Interviewer: The target is a GIY-YIG nuclease family protein from Nitrosomonas.

Target sequence: MEKPDNPWIYDGCTDLLKVAVEPVPSVKGGYIVVFVLEDQSIWLGATRDPIVYSANWARKVGSFGLNKITRVLVSRPLRRFESARLLMKEALRTYKDQHSNAYYLDVETLTEKVRPIFLAALPSA

Starting minibinder sequence: SRARVRRLKRRLQREKRRIVRVARRNGVDYSEEKLDKILNFFSDAELDSMSDDDRDFVTDLVRQAIERLLA

The predicted pose of the binder on its target:
């Protein structure tokens, strides 16, 4: 049974990211940011400012000409986003590359693994 | 903090030395100027403002850049 809640409010290229206009649940909240790179690796990030964060990393990665951030996912805003990132790192540990800090899995699998952590971190409706 | 940035820079230097040693053994020529630019691509202020996990991304990116330069 698939869970109906989509943890991502944005899924697309870095140039069209507009999630900064959505209100954070509190002034102390933030976002989980997932970068998908050209080589299919995944970087798991977290930030209070996903537009600036994503643009900065896309520029830095692109400056070396090695790789490219081809897709960015940004979560719904979370109050304790840093703790959520740590729990997500643990949930994804078996997909982590032995020699880097990247993960290798597809976005569908990533989403399924992180959804329970995201749902537990949401405020009550 | 300054200590975390200095520790990161020491780690990057160790990665550089390892990769350069292998490249020299294999007869690869490379530009020292380009190598220094890669190692100093992130300013100290940028590195200090990052989370520890973001600094890990820096390590991955710098290592990959050095490996490509010396390929």
């Amino acid at each position: 049974m698939e869970k109906p809640d989509n943890p991502w409010i944005y899924d697309g290229c870095t140039d069209l990211l507009k999630v900064a206009v959505e209100p954070v649940p509190s002034v102390k909240g933030g976002y989980i940011v997932v970068f998908v790179l050209e080589d299919q690796s995944i970087w798991l990030g977290a930030t209070r400012d996903p537009i600036v964060y994503s643009a900065n990393w896309a520029r830095k990665v692109g400056s070396f000409g090695l790789n490219k951030i081809t897709r960015v996912l940004v979560s719904r805003p979370l109050r304790r986003f840093e703790s959520a990132r740590l729990l997500m790192k643990e949930a994804l540990r078996t997909y982590k590359d032995q020699h880097s800090n990247a993960y290798y899995l597809d976005v569908e699998t990533l989403t399924e693994k992180v959804r329970p952590i995201f749902l537990a971190a949401l405020p009550s409706a | 903090s300054r200590a975390r940035v200095r520790r990161l820079k020491r780690r990057l230097q160790r990665e550089k030395r390892r990769i350069v040693r292998v490249a020299r053994r294999n007869g690869v020529d490379y530009s020292e100027e380009k190598l220094d630019k890669i190692l100093n691509f992130f300013s100290d202020a940028e590195l200090d403002s990052m989370s520890d996990d973001d600094r890990d991304f820096v390590t991955d990116l710098v290592r990959q850049a050095i490996e490509r330069l010396l390929a």

Designer: All the structures and outcomes we discuss are computed predictions, and none is a laboratory measurement.

Interviewer: Take V58A first. This valine, in the binder's fourth helix, only grazes target W57.

Designer: The mutation is predicted to strengthen binding, and it becomes the running best. Alanine grazes W57 too, and binder R68 loses a hydrogen bond to the backbone of target G65, so the contacts don't explain the gain. Alanine may simply suit the helix better.

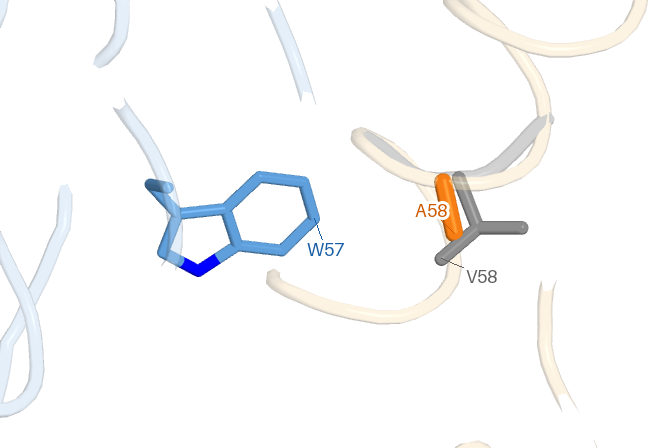
V58A beside target W57, with the old side chain in gray, the new one in orange and target residues in blue. Each close-up shows one of several predicted models, with close polar atoms joined by dashes; the text counts only contacts that most of the models share.

Interviewer: Binder F42 sits in a loop, against target W57 and K60. What does F42I do?

Designer: It is expected to reduce affinity, so phenylalanine stays. Isoleucine keeps K60 but loses W57, and a new salt bridge from binder E46 to target R59 doesn't compensate. The ring probably supplies the reach to meet the tryptophan.

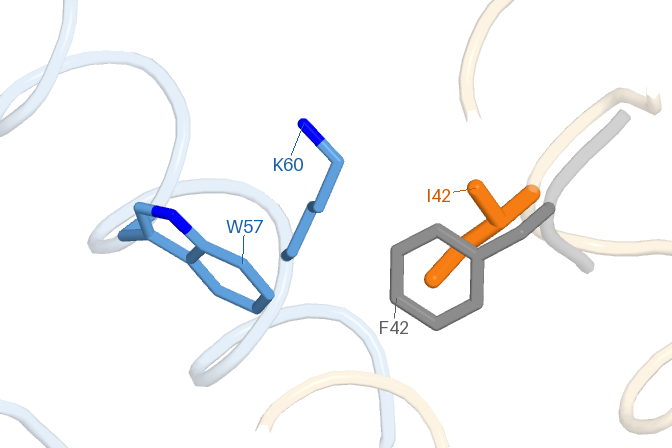
F42I with target W57 and K60.

Interviewer: D53, in the binder's fourth helix, forms salt bridges with target R85 and K89. How about D53E?

Designer: Predicted binding is essentially unchanged, and aspartate stays. Glutamate makes the same bridges, which suggests that these flexible, positive partners accept either length of acid.

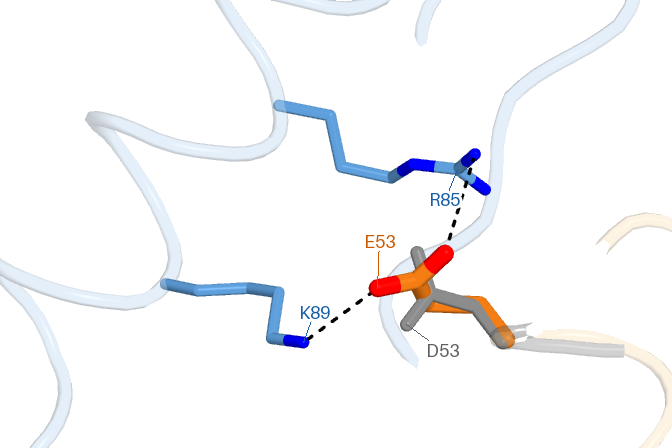
D53E with target R85 and K89.

Interviewer: And D56E, further along that helix, where the aspartate rests against target N101?

Designer: Affinity is expected to stay about level. Glutamate adds a hydrogen bond to N101, but that may do little more than replace a bond to water. The running best keeps D56.

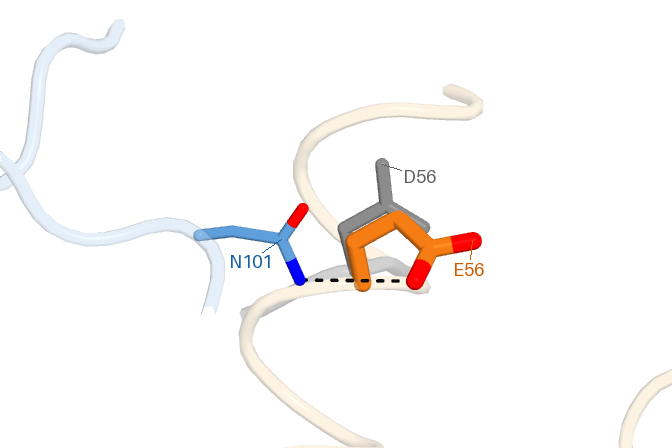
D56E with target N101.

Interviewer: Binder A65, late in the same helix, touches target F64. What happens with A65M?

Designer: The variant is computed to be neutral and isn't kept. Methionine still meets F64, and binder Q64 and R68 gain contacts with target L66, but binder L61 comes off F64. Those changes may cancel.

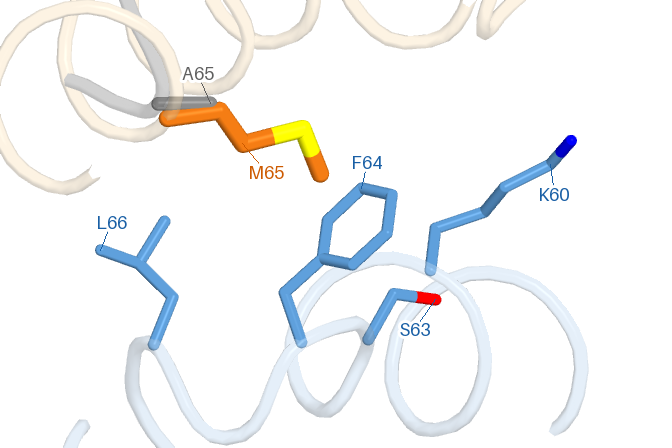
A65M with target K60, S63, F64 and L66.

Interviewer: Consider K37R/F57N. K37, in the binder's second helix, has no lasting target contact, while F57, in the fourth, lies against target W43, L44 and W57.

Designer: Together they are expected to enhance affinity, and both enter the running best. R37 stays clear of the target. N57 keeps W43 and hydrogen-bonds to target N101, while binder D60 loses some contact with N101 and binder R63 loses its bond to the backbone of target H99. A small amide may suit this partly polar spot, but neither mutation can be credited separately.

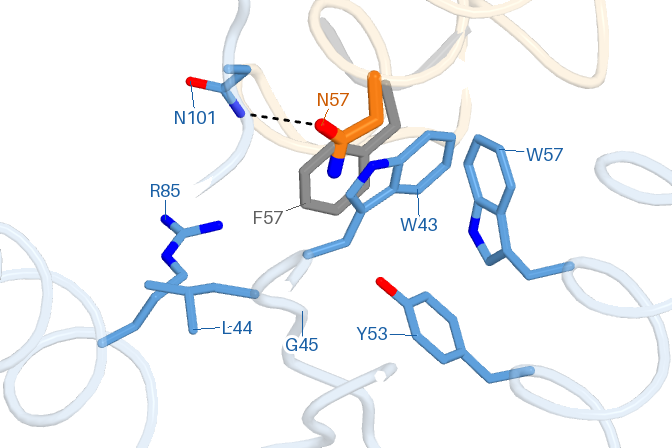
F57N with target W43, L44, G45, Y53, W57, R85 and N101.

Interviewer: What about F42L, at the loop phenylalanine touching target W57 and K60?

Designer: That is predicted to weaken binding, and it is dropped. Like isoleucine, leucine holds only K60. Binder N57 picks up target W57 and binder M50 picks up K60, yet neither seems to replace the ring's contribution.

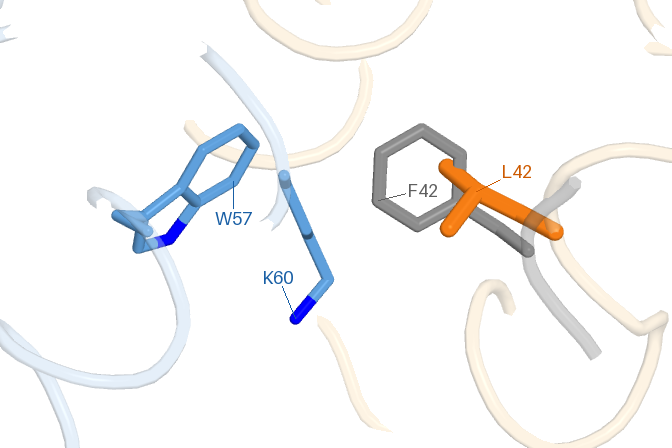
F42L with target W57 and K60.

Interviewer: Now E46D/A65V. E46, in the binder's third helix, forms a salt bridge with target K60, and A65 touches target F64.

Designer: The pair is computed to be unfavorable, so neither is kept. The shorter D46 hardly reaches K60. V65 contacts target F64 and L66, while binder L61 loses F64. The broken bridge is a plausible cause, though this variant can't separate the two mutations.

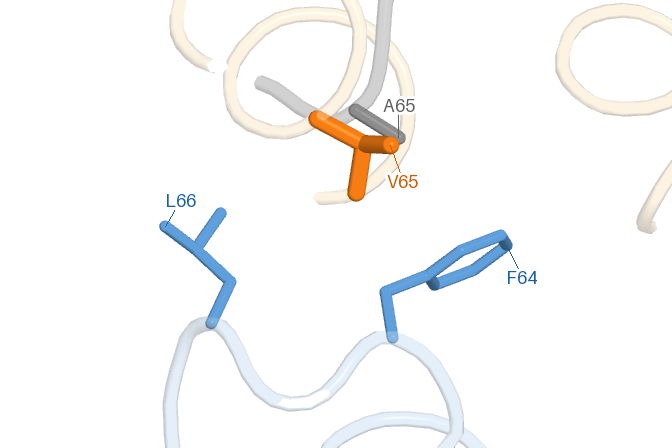
A65V with target F64 and L66.

Interviewer: How does F41M/D54N fare? Binder F41, in the loop, lies against target K60, S63 and F64. D54, in the fourth helix, hydrogen-bonds to target Y53 and sits against Y53 and W57.

Designer: Affinity is expected to fall, and the running best stands. M41 gives up S63 but bonds to K60 through its own backbone. N54 shifts its hydrogen bond to the backbone of target A46 and leaves W57. Binder F42 and M50 also lose W57, although binder N57 gains it. Thinner cover over that tryptophan may be the cost, and either mutation could be responsible.

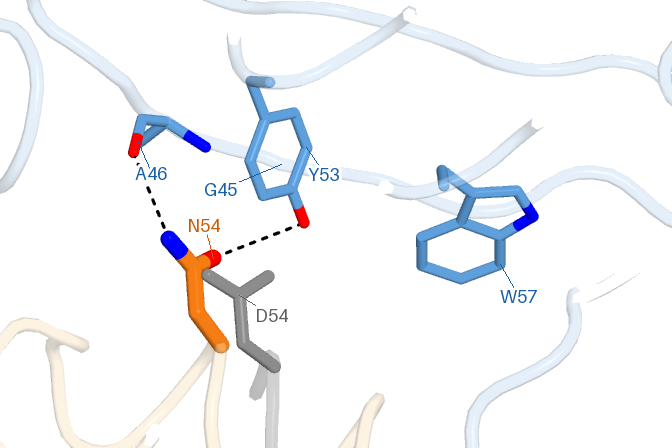
D54N with target G45, A46, Y53 and W57.

Interviewer: Binder N57 touches target W43 and hydrogen-bonds to target N101. What does N57G bring?

Designer: It is predicted to weaken binding sharply, so asparagine remains. Glycine merely brushes target W43, W57 and N101. Removing the side chain takes away both packing and the hydrogen bond, and glycine probably loosens the helix too.

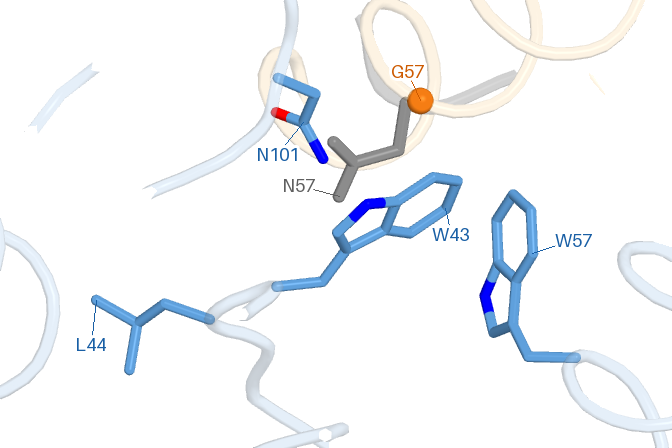
N57G with target W43, L44, W57 and N101.

Interviewer: And E46D alone, at the glutamate paired with target K60?

Designer: This is computed to be unfavorable, and E46 stays. Aspartate has the same charge but is a carbon shorter, and the salt bridge disappears. Reach appears to matter here, and this mutation could account for the earlier E46D/A65V result.

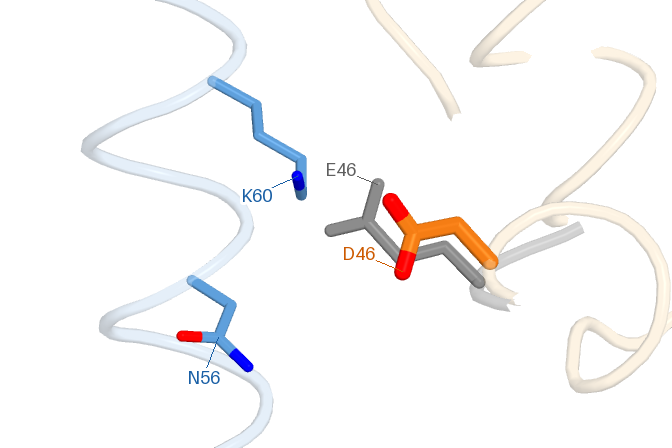
E46D with target N56 and K60.

Interviewer: What of D56N, at the binder aspartate resting on target N101?

Designer: Predicted affinity hardly moves, so the running best is unchanged. Asparagine lies against N101 as well, suggesting that this position doesn't need its negative charge.

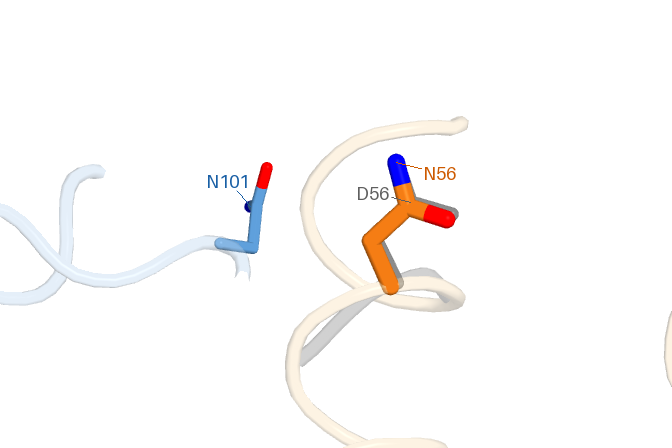
D56N with target N101.

Interviewer: F41K changes the loop residue lying against target K60, S63 and F64. What is the prediction?

Designer: It is predicted to strengthen binding, and it joins the running best. K41 bonds to K60 through its backbone, hydrogen-bonds to the backbone of S63, and rests against S63 and F64. Binder F42 and V62 now reach F64 as binder I38 leaves it, and binder L61 trades target K60 for W43. Lysine probably suits this helix end because its hydrocarbon stem can pack while its amine meets a backbone carbonyl.

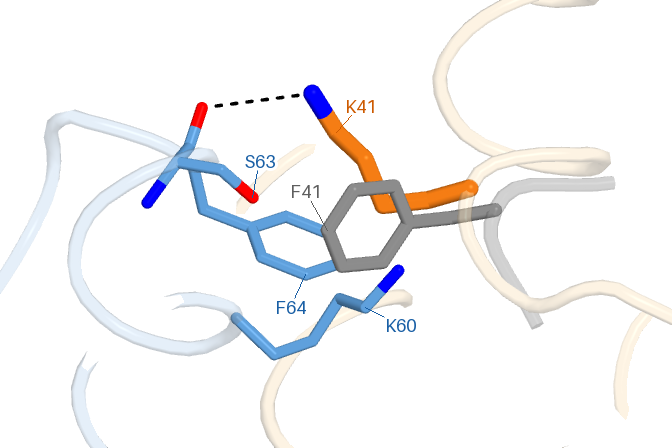
F41K with target K60, S63 and F64.

Interviewer: How about D56V? The aspartate still sits against target N101.

Designer: Valine is expected to reduce affinity and is left out. It retains N101, and binder S51 even gains a hydrogen bond to target R85, so the contacts offer no explanation. Since glutamate and asparagine are tolerated, the position may prefer polarity, or valine's branching may suit the helix poorly.

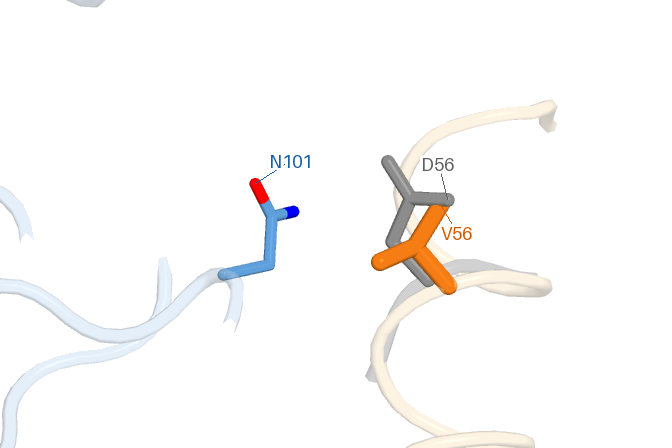
D56V with target N101.

Interviewer: L61, in the binder's fourth helix, nestles against target W43, V61 and F64. What follows from L61Y?

Designer: The computed effect is unfavorable, so leucine stays. Tyrosine keeps W43 and V61 but exchanges F64 for target W57, and binder V62 also loses F64. Despite new polar contacts elsewhere, the larger ring seems to disturb the fit on this hydrophobic patch.

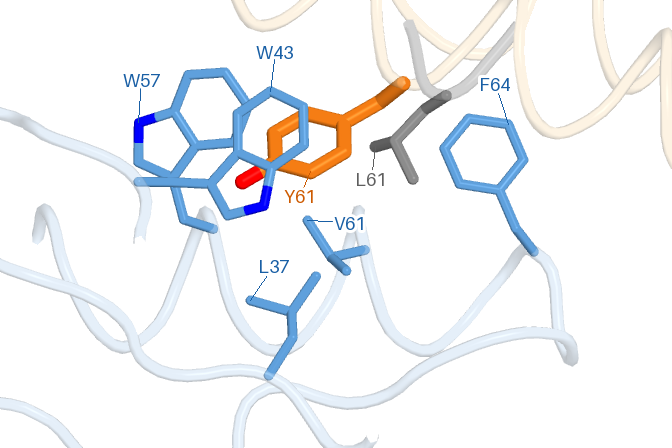
L61Y with target L37, W43, W57, V61 and F64.

Interviewer: Take D54W/D60L, both in that helix. D54 bonds to target Y53 and touches W57, while D60 rests on target S100 and bonds to the backbone of N101.

Designer: The pair is predicted to weaken binding greatly, and it is discarded. W54 spreads over target F35, W43, G45, Y53 and W57, with hydrogen bonds to Y53 and the L44 backbone. L60, however, scarcely meets S100. The bonds from binder D60 and N57 to target N101 vanish, as does that from binder R63 to target H99, although binder D53 and D56 form new ones to N101. Disruption along this loop may outweigh the added packing, but the tryptophan could also be too bulky.

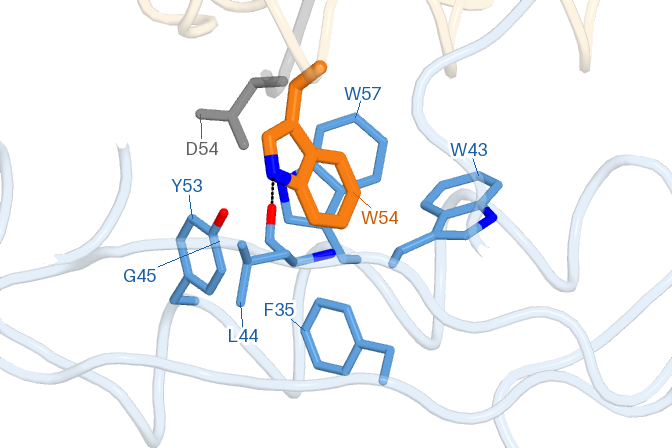
D54W with target F35, W43, L44, G45, Y53 and W57.

Interviewer: Binder V62, also in the fourth helix, touches target F64. What about V62W?

Designer: A large drop in affinity is expected, and valine remains. Tryptophan still touches F64, so the contacts don't reveal why. Its bulk may crowd the binder's own fold.

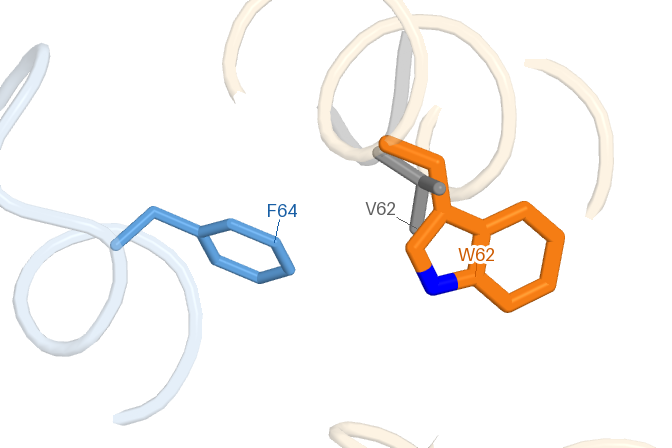
V62W with target F64.

Interviewer: With K41 in place, binder F42 touches target W57, K60 and F64. How does F42L do in this setting?

Designer: It is computed to be strongly unfavorable, so F42 stays. Leucine again keeps only K60, this time losing both aromatic partners. That may be why the penalty is larger than before.

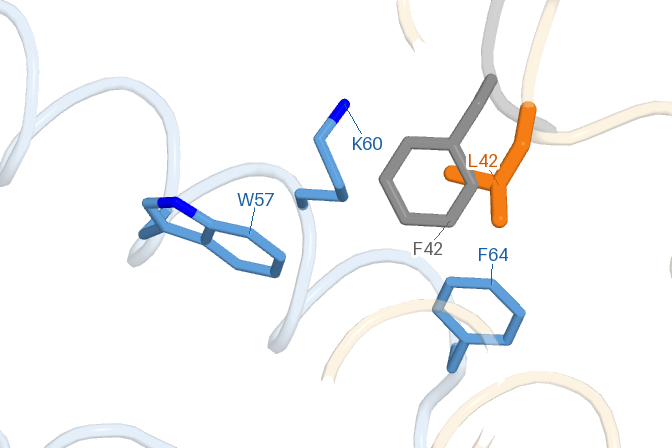
F42L with target W57, K60 and F64.

Interviewer: And F42Y/A58L? F42 has those same partners, and binder A58 just grazes target W57.

Designer: The variant is predicted to weaken binding and isn't carried forward. L58 packs against W57, but Y42 keeps only K60. Binder K41 loses its backbone bond to K60, and binder I38 replaces V62 on target F64. The added hydroxyl may displace the ring, or leucine may crowd it, and the pair leaves that unresolved.

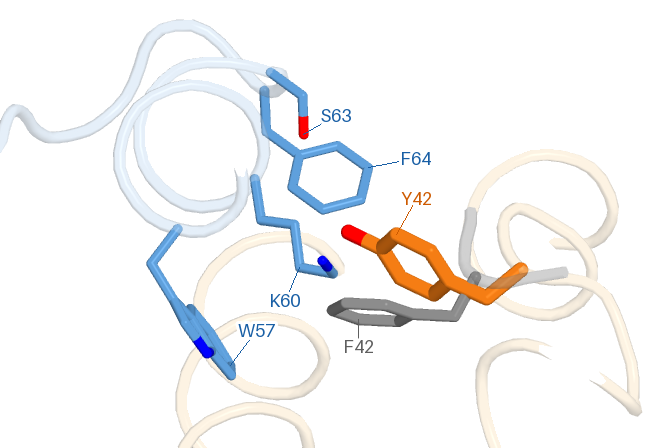
F42Y with target W57, K60, S63 and F64.

Interviewer: Which design comes out best overall?

Designer: The one carrying K37R/F41K/F57N/V58A. It is predicted to bind far more strongly than the start, and its interface is modelled with confidence.

Final sequence: SRARVRRLKRRLQREKRRIVRVARRNGVDYSEEKLDRILNKFSDAELDSMSDDDRDNATDLVRQAIERLLA

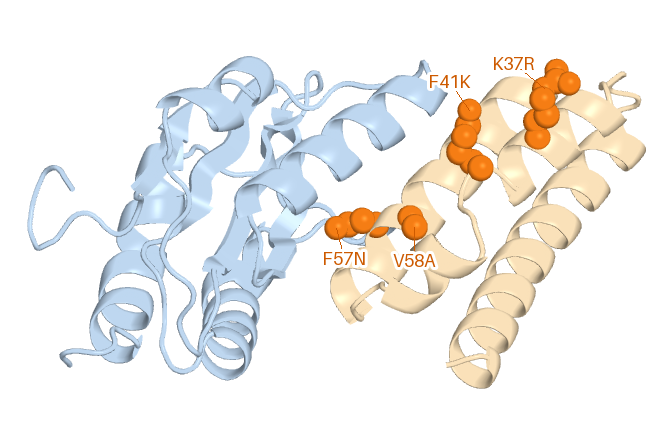
The whole final complex, with the target in pale blue, the binder in pale orange and the side chains that differ from the start as orange spheres.

Interviewer: So what does this target want from a binder?

Designer: The predictions favor well-fitted hydrophobic cover for target W43, W57, V61 and F64. In the binder, that means phenylalanine at 42 and leucine at 61, supported by M50, with small residues at 58 and 62.

Around that patch, they favor polar side chains with suitable reach. Binder 41 does well with lysine beside target S63, 46 with glutamate for target K60, and 53 with either acid for target R85 and K89. Asparagine at 57 and a polar residue at 56 suit target N101. The aspartates at 54 and 60 are worth retaining for their hydrogen bonds, though they are only changed in paired mutations.

They argue against aliphatic replacements at 42, a shorter acid at 46, valine at 56, glycine at 57 and large rings at 61 or 62. On this surface, extra contacts alone are a poor guide to predicted affinity.